A nanobody against a proline-centered site on a bacterial Mut7-C domain protein

The residue to keep in view is a proline on a loop of the target, the Ubiquitin Mut7-C domain-containing protein from Bacteria. Proline is rigid and fairly greasy, and its ring leaves its backbone nitrogen with no hydrogen to donate. Its backbone oxygen can still accept a hydrogen bond, so a binder can meet it with a nonpolar surface, a polar group, or both.

Target sequence: MPVRIQLSHILRKYAPGYNHDTGILLEDAAGWSVRQIIERLAIPPGEVVTIIVNSYPAALSSTVQDGDSVTLTKVIGGG
Starting nanobody sequence: QVQLVESGGGLVQAGGSLRLSCAASGYTSSIYVMGWFRQAPGKEREGVAAMGLNIDYKLYADSVKGRFTISRDKGKNTVYLQMDSLKPEDTATYYCAARVKISDYYYEWQWGQGTQVTVSS

In silico complex, binder last:
């Protein structure tokens, strides 16, 4: 099963053709950290404020497994 | 810097096919994502398709899913957009774009000049 990456609206500019219903499906991401995934997607690391893995708060160092759902969010104005 | 040259645009009847190519040159090891955007007159530019070069994924806008296929030639720095079952609504200038790593903390889009695709009824 792939790892599903979902992006908040502001981050979607980094993913042309992004569809929120499907997200970004990564077939070979098992065992990667969220940090490694963000780099491979070419999203600046400072753009990601909140990370959720399977409905639980997570960190850049958290690793993912097949079937995981990862939500990456930026908070506007939260300086 | 990266230079991108698109080719393969043209005039085609509805239901037809075209294959766009994008040749990348220069500092191509810095490219992380290759993608296609399009812009019709009076409309905002929209993302059409993308693929990761350093992690395997492909994205397609809903309007083109099932009809367009993005691919690459691993022996060359060339990305393709196969466009099948073309509709008049697909008429636009198509731009190749590369997401380039500038530093550990900064990426930018670099763009080709665009190629025109016109789909007639």
């Amino acid at each position: 099963m792939p790892v599903r990456i979902q992006l908040s609206h502001i981050l979607r500019k980094y993913a042309p053709g992004y569809n929120h219903d499907t997200g970004i499906l990564l077939e070979d991401a098992a065992g990667w950290s969220v940090r490694q995934i963000i780099e491979r997607l070419a999203i600046p690391p400072g753009e990601v404020v909140t990370i959720i893995v399977n409905s639980y708060p997570a960190a850049l160092s958290s690793t993912v497994q097949d079937g995981d759902s990862v939500t990456l969010t930026k908070v506007i104005g939260g300086g | 810097q990266v230079q991108l040259v698109e080719s393969g645009g043209g005039l085609v009847q509805a239901g037809g096919s075209l294959r766009l190519s994008c040749a990348a040159s220069g500092y191509t090891s810095s490219i992380y994502v290759m993608g296609w955007f399009r812009q019709a007159p009076g409309k905002e530019r929209e993302g059409v398709a993308a693929m990761g070069l350093n992690i395997d994924y492909k994205l397609y806008a809903d309007s083109v899913k099932g009809r367009f296929t993005i691919s690459r030639d691993k022996g060359k720095n060339t990305v393709y957009l196969q466009m099948d079952s073309l509709k008049p609504e697909d008429t636009a200038t198509y731009y190749c774009a590369a997401r380039v790593k500038i530093s550990d903390y900064y990426y930018e889009w670099q763009w080709g000049q665009g190629t025109q695709v016109t789909v007639s009824s």

The proline is Pro16. Around it lie target residues Ala15 and Gly17, a greasy patch of Ile24, Leu26 and Leu41, and a more polar edge with Glu39 and Arg40. The binder is a nanobody, a single antibody domain that makes contact mostly through three loops, CDR1 to CDR3; its residues are numbered straight along the chain. In the starting design, binder residues Phe37, Ala50, Leu59 and Trp109 all packed against Pro16. All the structures and outcomes discussed here were computed; none was measured in a laboratory. Each mutant was compared with the template, the best design so far, and replaced it only if predicted to be better.

The first mutant carried N54P, in CDR2. This substitution was predicted to be harmful, so the template stayed. Asn54 had only grazed the target's Arg40, and Pro54 did the same. The contacts therefore don't account for the drop, though proline's stiffness may have suited this loop poorly.

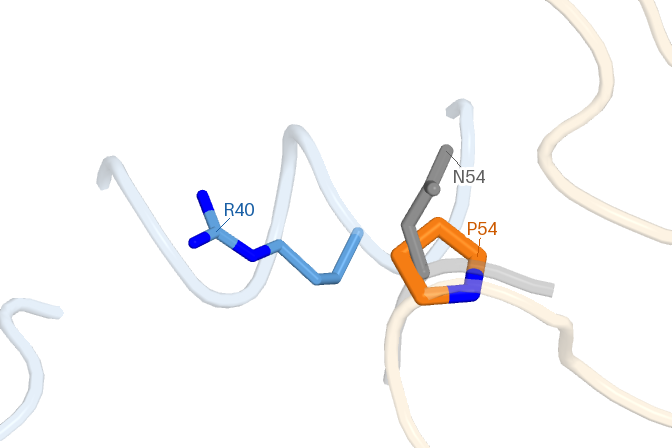
Close-up of N54P near the target's Arg40, with the old side chain gray, the new one orange and the target blue. In every panel, a dashed line is a polar contact in that particular model; only those that persist from model to model count as bonds in the text.

The next mutant combined Y57R and L59R, also in CDR2. Together they were predicted to be very harmful, and the template was kept. Tyr57 had covered the target's Ile24, Leu26 and Leu41, while Leu59 had nestled against Ala15, Pro16, Gly17 and Ile24. No reliable arrangement emerged for the mutant, so its new contacts can't be described. Two positive charges facing a greasy patch probably fit badly, but the pair doesn't show which mattered more.

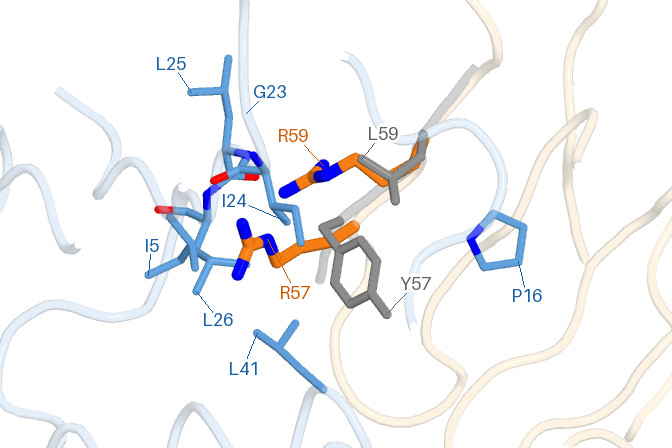
Close-up of Y57R and L59R laid onto the earlier design's pose, with target residues Ile5, Pro16, Gly23, Ile24, Leu25, Leu26 and Leu41.

N54K returned to position 54 in CDR2. It was predicted to be helpful, and this mutant became the new template. Lys54, like Asn54, made only slight contact with the target's Arg40. Two positive side chains would not be expected to attract each other, so the contacts leave the gain unexplained.

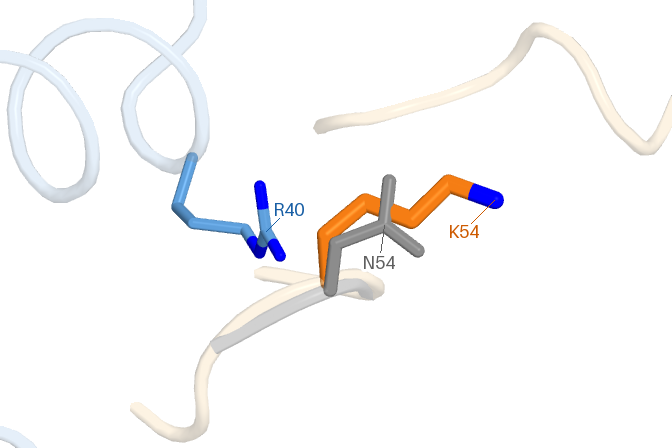
Close-up of N54K beside the target's Arg40.

Y105D changed a CDR3 residue. The substitution was predicted to be harmless, neither gaining nor losing noticeably, and the template stayed. Tyr105 had packed on the target's Pro45; Asp105 only brushed Pro44 and Pro45. The tyrosine's contact was apparently worth little here.

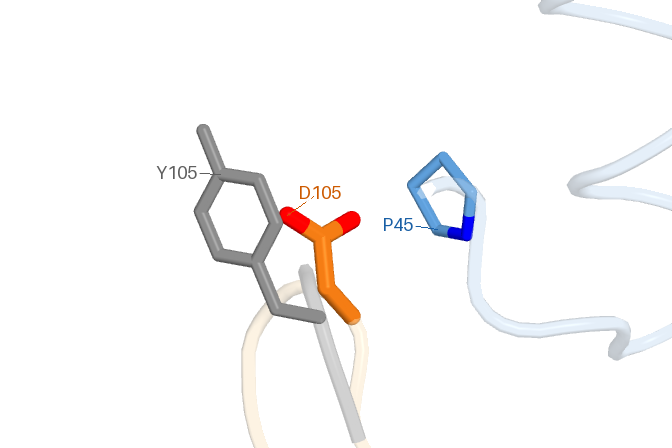
Close-up of Y105D at the target's Pro45.

Y57R then came back, this time paired with Y105N. The pair was predicted to be very harmful, leaving the template in place. Again the model offered no trustworthy pose. Since Tyr105 had tolerated aspartate, the loss of Tyr57 from the patch of Ile24, Leu26 and Leu41 is the likelier cause, though asparagine was never tested alone at 105.

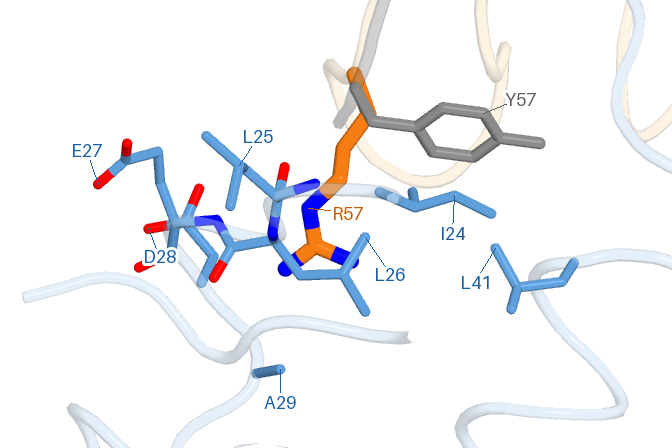
Close-up of Y57R laid onto the earlier design's pose, with target residues Ile24, Leu25, Leu26, Glu27, Asp28, Ala29 and Leu41.

The following mutant joined Y32F in CDR1 with K54Y in CDR2. It was predicted to be harmful, and the template was retained. Tyr32 had hydrogen-bonded to the target's Glu39 and packed on Glu39, Arg40 and Ala42; Phe32 lost the hydrogen bond and the packing on Ala42. Tyr54 still only grazed Arg40. The missing hydroxyl may have hurt, but so may the loss of Lys54, and the pair can't separate them.

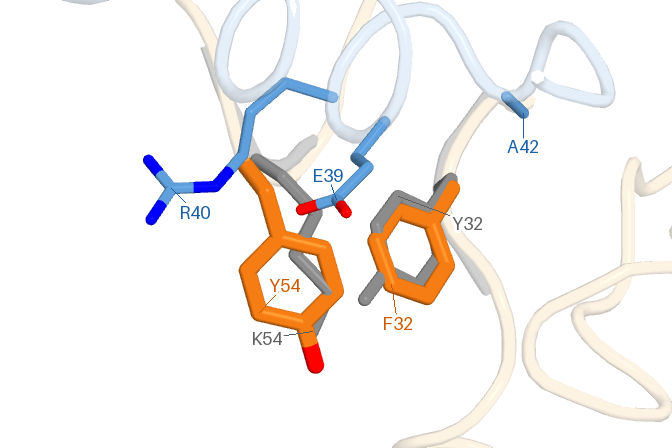
Close-up of Y32F and K54Y, with target residues Glu39, Arg40 and Ala42.

D104N and Y107F were made together in CDR3. This double substitution was predicted to be harmless, so the template did not change. Residue 104 lightly touched the target's Pro45 in either form. Phe107 gave up a hydrogen bond to the backbone of Glu39 but kept its packing on Ala42, Ile43 and Pro44, which suggests that the aromatic ring mattered more than the hydroxyl.

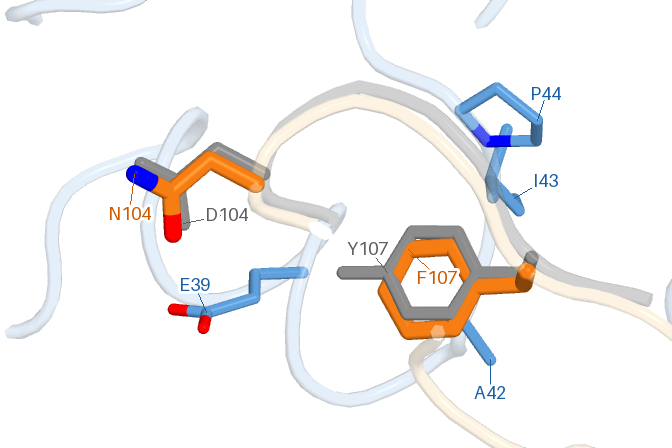
Close-up of D104N and Y107F, with target residues Glu39, Ala42, Ile43 and Pro44.

Another mutant paired L59N in CDR2 with R99G in CDR3. The prediction was very harmful, and the template stood. Leu59 had filled the surface formed by Ala15, Pro16, Gly17 and Ile24. Arg99 had packed on the target's Tyr14 and Ala42 and hydrogen-bonded to the backbone of Ala42. No dependable pose was found afterward. Asparagine is more polar than leucine, and glycine has no side chain to replace arginine's contacts, so either change could be to blame.

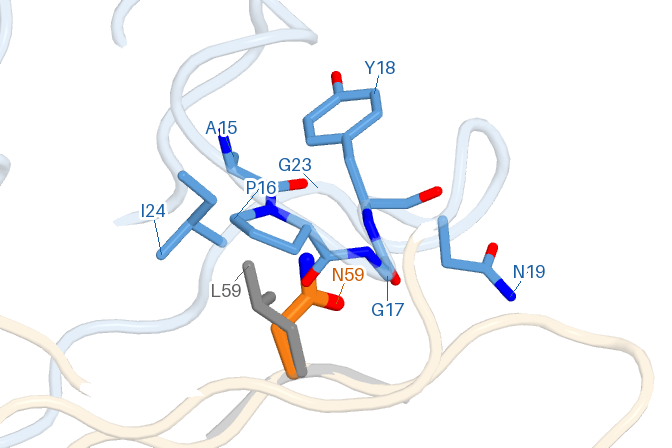
Close-up of L59N laid onto the earlier design's pose, with target residues Ala15, Pro16, Gly17, Tyr18, Asn19, Gly23 and Ile24.

D56V altered the CDR2 residue facing the target's Asp28. It was predicted to be harmless, and the template remained. Asp56 had sat near Asp28, two negative charges close together. Val56 removed that clash and packed on Glu27, with a backbone-to-backbone hydrogen bond as well. Easing the repulsion seems to have bought little.

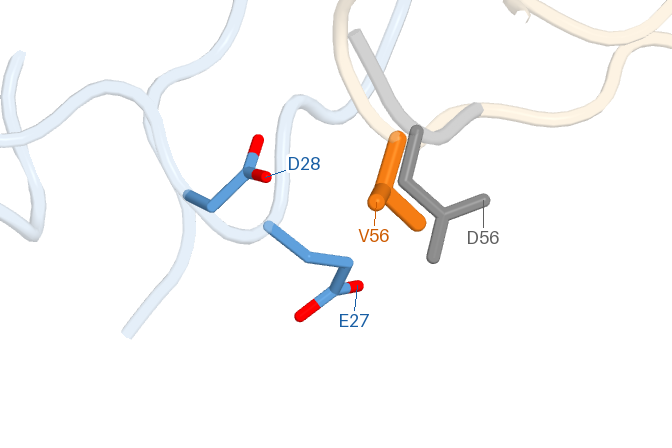
Close-up of D56V, with target residues Glu27 and Asp28.

Next came I55D with L59V, both in CDR2. This mutant was predicted to be very harmful, and the template was unchanged. Ile55 had packed on the target's Leu26 and Arg40, and Leu59 on Ala15, Pro16, Gly17 and Ile24. The pose was too uncertain to read. A charged aspartate beside Leu26 is a plausible problem; valine is still greasy but smaller than leucine, and its share remains unknown.

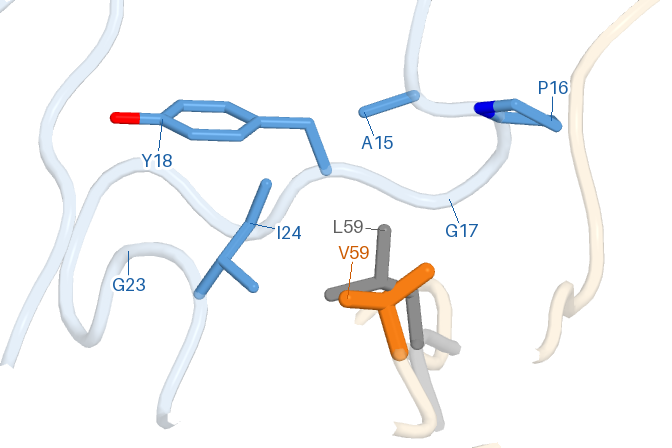
Close-up of L59V, with target residues Ala15, Pro16, Gly17, Tyr18, Gly23 and Ile24.

R99H and D104S were tried together in CDR3. The combination was predicted to be harmful, so the template held. His99 kept the same listed partners as Arg99: packing on Tyr14 and Ala42, and a hydrogen bond to Ala42's backbone. Ser104, like Asp104, just touched Pro45. The contacts do not explain the loss.

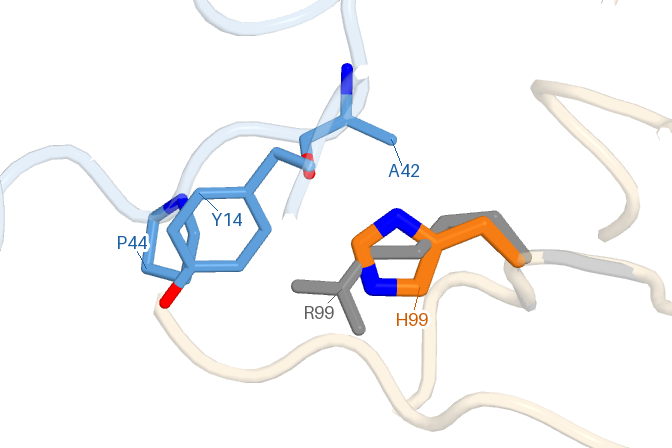
Close-up of R99H, with target residues Tyr14, Ala42 and Pro44.

V33I in CDR1 was combined with A50S in CDR2. Together they were predicted to be helpful, and this mutant became the template. Ile33 added a light touch on the target's Tyr14 to those on Leu41 and Ala42. Ser50 still packed on Pro16 and now hydrogen-bonded to its backbone, while Leu59 lost its own packing there. The new polar contact may have helped, but the two substitutions were not separated.

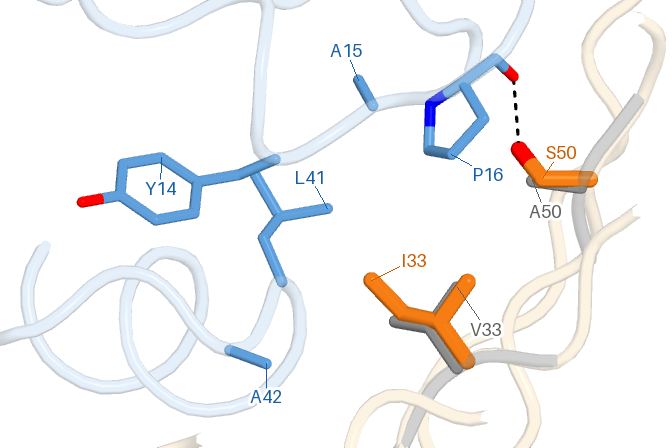
Close-up of V33I and A50S, with target residues Tyr14, Ala15, Pro16, Leu41 and Ala42.

R99I, made alone, tested the CDR3 arginine directly. It was predicted to be very harmful, and the template was kept. Ile99 merely skimmed Tyr14 and Ala42, and the hydrogen bond to Ala42's backbone was gone. Ile33 gained packing on Ala42, but Tyr107 lost its packing on Ile43. Isoleucine's side chain cannot form hydrogen bonds, which probably contributed.

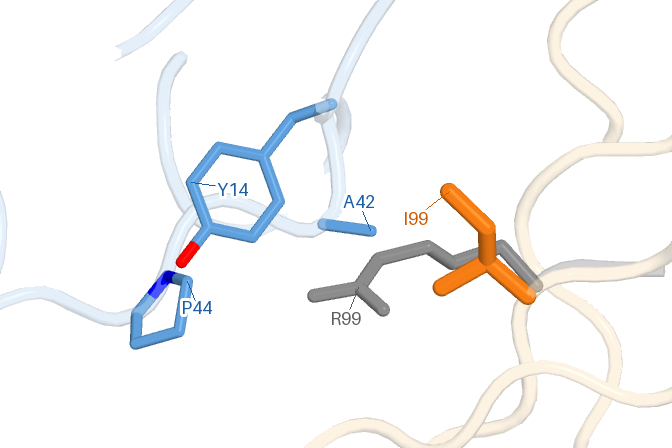
Close-up of R99I, with target residues Tyr14, Ala42 and Pro44.

Y57A, also made alone, trimmed the CDR2 tyrosine. The substitution was predicted to be harmful, and the template stayed. Ala57 made only light contact with the target's Ile24, Leu25 and Leu26. Ile33 and Ile55 now packed on Leu41, yet this did not make up the loss. Alanine is probably too small to cover the patch.

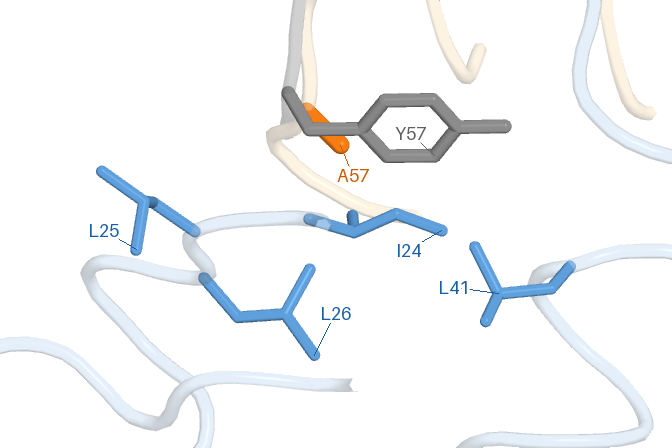
Close-up of Y57A, with target residues Ile24, Leu25, Leu26 and Leu41.

D56R reversed the charge at position 56 in CDR2. It was predicted to be harmless, with no change of template. Arg56 formed a salt bridge with Asp28 where Asp56 had faced a like charge. Even this attraction brought no clear predicted gain, perhaps because the pair lies in water.

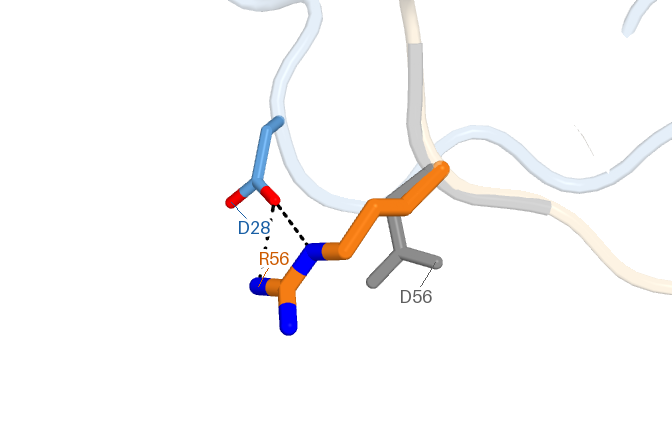
Close-up of D56R beside the target's Asp28.

S50T and I55F came together in CDR2. The pair was predicted to be harmful, and the template persisted. Thr50 kept the packing and the hydrogen bond to Pro16's backbone. Phe55 reached more of the target than Ile55 had, adding Asp28, Ala29 and Ile37 to Leu26, Trp32 and Arg40. Meanwhile, Tyr60 lost a backbone-to-backbone hydrogen bond with Gly17. The bulkier ring may have disturbed the fit nearby, but the contacts do not settle it.

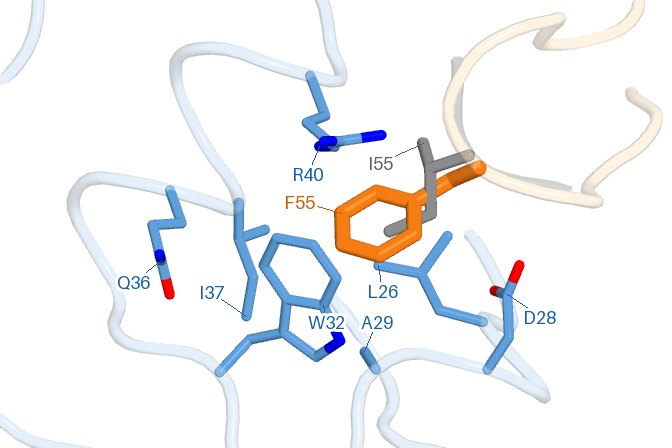
Close-up of I55F, with target residues Leu26, Asp28, Ala29, Trp32, Gln36, Ile37 and Arg40.

Y32W placed a larger aromatic residue in CDR1. This was predicted to be harmless, and the template stayed. In this template, Tyr32 packed on Glu39, Arg40 and Ala42 without a hydrogen bond. Trp32 kept that packing and added hydrogen bonds to Glu39, side chain and backbone. An aromatic ring may already supply most of what this spot needs.

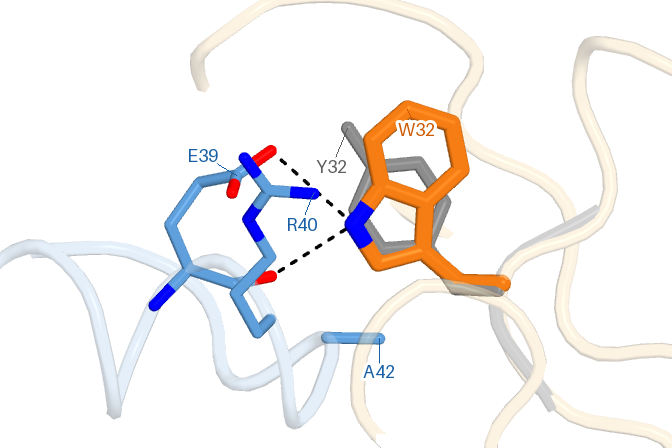
Close-up of Y32W, with target residues Glu39, Arg40 and Ala42.

Y32L in CDR1 was paired with S50A in CDR2. The prediction was very harmful, and the template was not replaced. Leu32 packed only on Ala42, losing Glu39 and Arg40. Ala50 still packed on Pro16 but lost the hydrogen bond to its backbone. Leu59 regained packing on Pro16, while Tyr60 lost its bond with Gly17. Leucine lacks an aromatic ring, which may matter, but the two substitutions cannot be ranked.

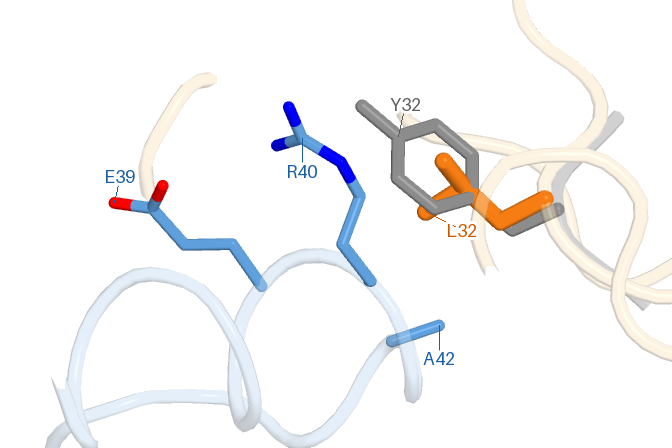
Close-up of Y32L, with target residues Glu39, Arg40 and Ala42.

The best design overall was therefore the template carrying N54K, V33I and A50S, predicted to be far better than the start.

Final nanobody sequence: QVQLVESGGGLVQAGGSLRLSCAASGYTSSIYIMGWFRQAPGKEREGVASMGLKIDYKLYADSVKGRFTISRDKGKNTVYLQMDSLKPEDTATYYCAARVKISDYYYEWQWGQGTQVTVSS

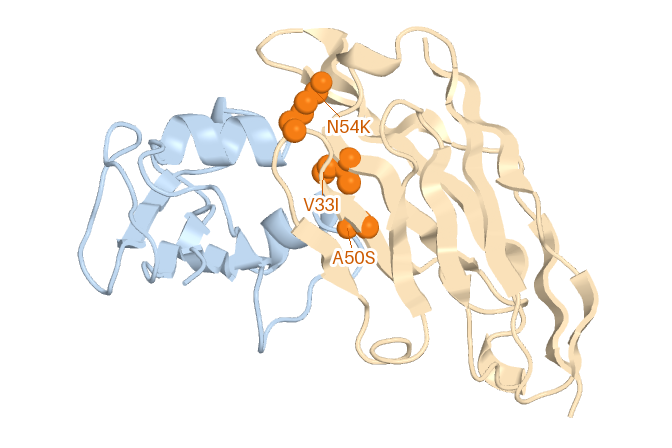
The whole final complex, target pale blue and binder pale orange, with the side chains that differ from the start as orange spheres.

What does this target want from a binder? The predictions favor a greasy CDR2 surface against Pro16, Ile24, Leu26 and Leu41. Position 57 should stay a large aromatic: alanine was harmful alone, and arginine very harmful in both of its pairings. Leucine is the safest choice at 59, where arginine, asparagine and valine all appeared in very harmful pairs, though none was tested alone. Isoleucine is likewise the choice at 55, with the same caution about pairs.

At 99, the predictions favor arginine, reaching Tyr14 and the backbone of Ala42; isoleucine alone was very harmful, and histidine and glycine appeared only in losing pairs. At 32, they favor an aromatic that can also hydrogen-bond, tyrosine or tryptophan. Serine at 50 looks attractive for meeting Pro16's backbone, although its benefit came together with V33I. Lysine is favored at 54, for reasons the contacts do not reveal, and proline is best avoided there.

Positions 56 and 105 appear more forgiving, as does the pairing of asparagine at 104 with phenylalanine at 107. Above all, the predictions advise against putting charge into the greasy patch, and against assuming that an extra contact, or even a salt bridge, must improve binding.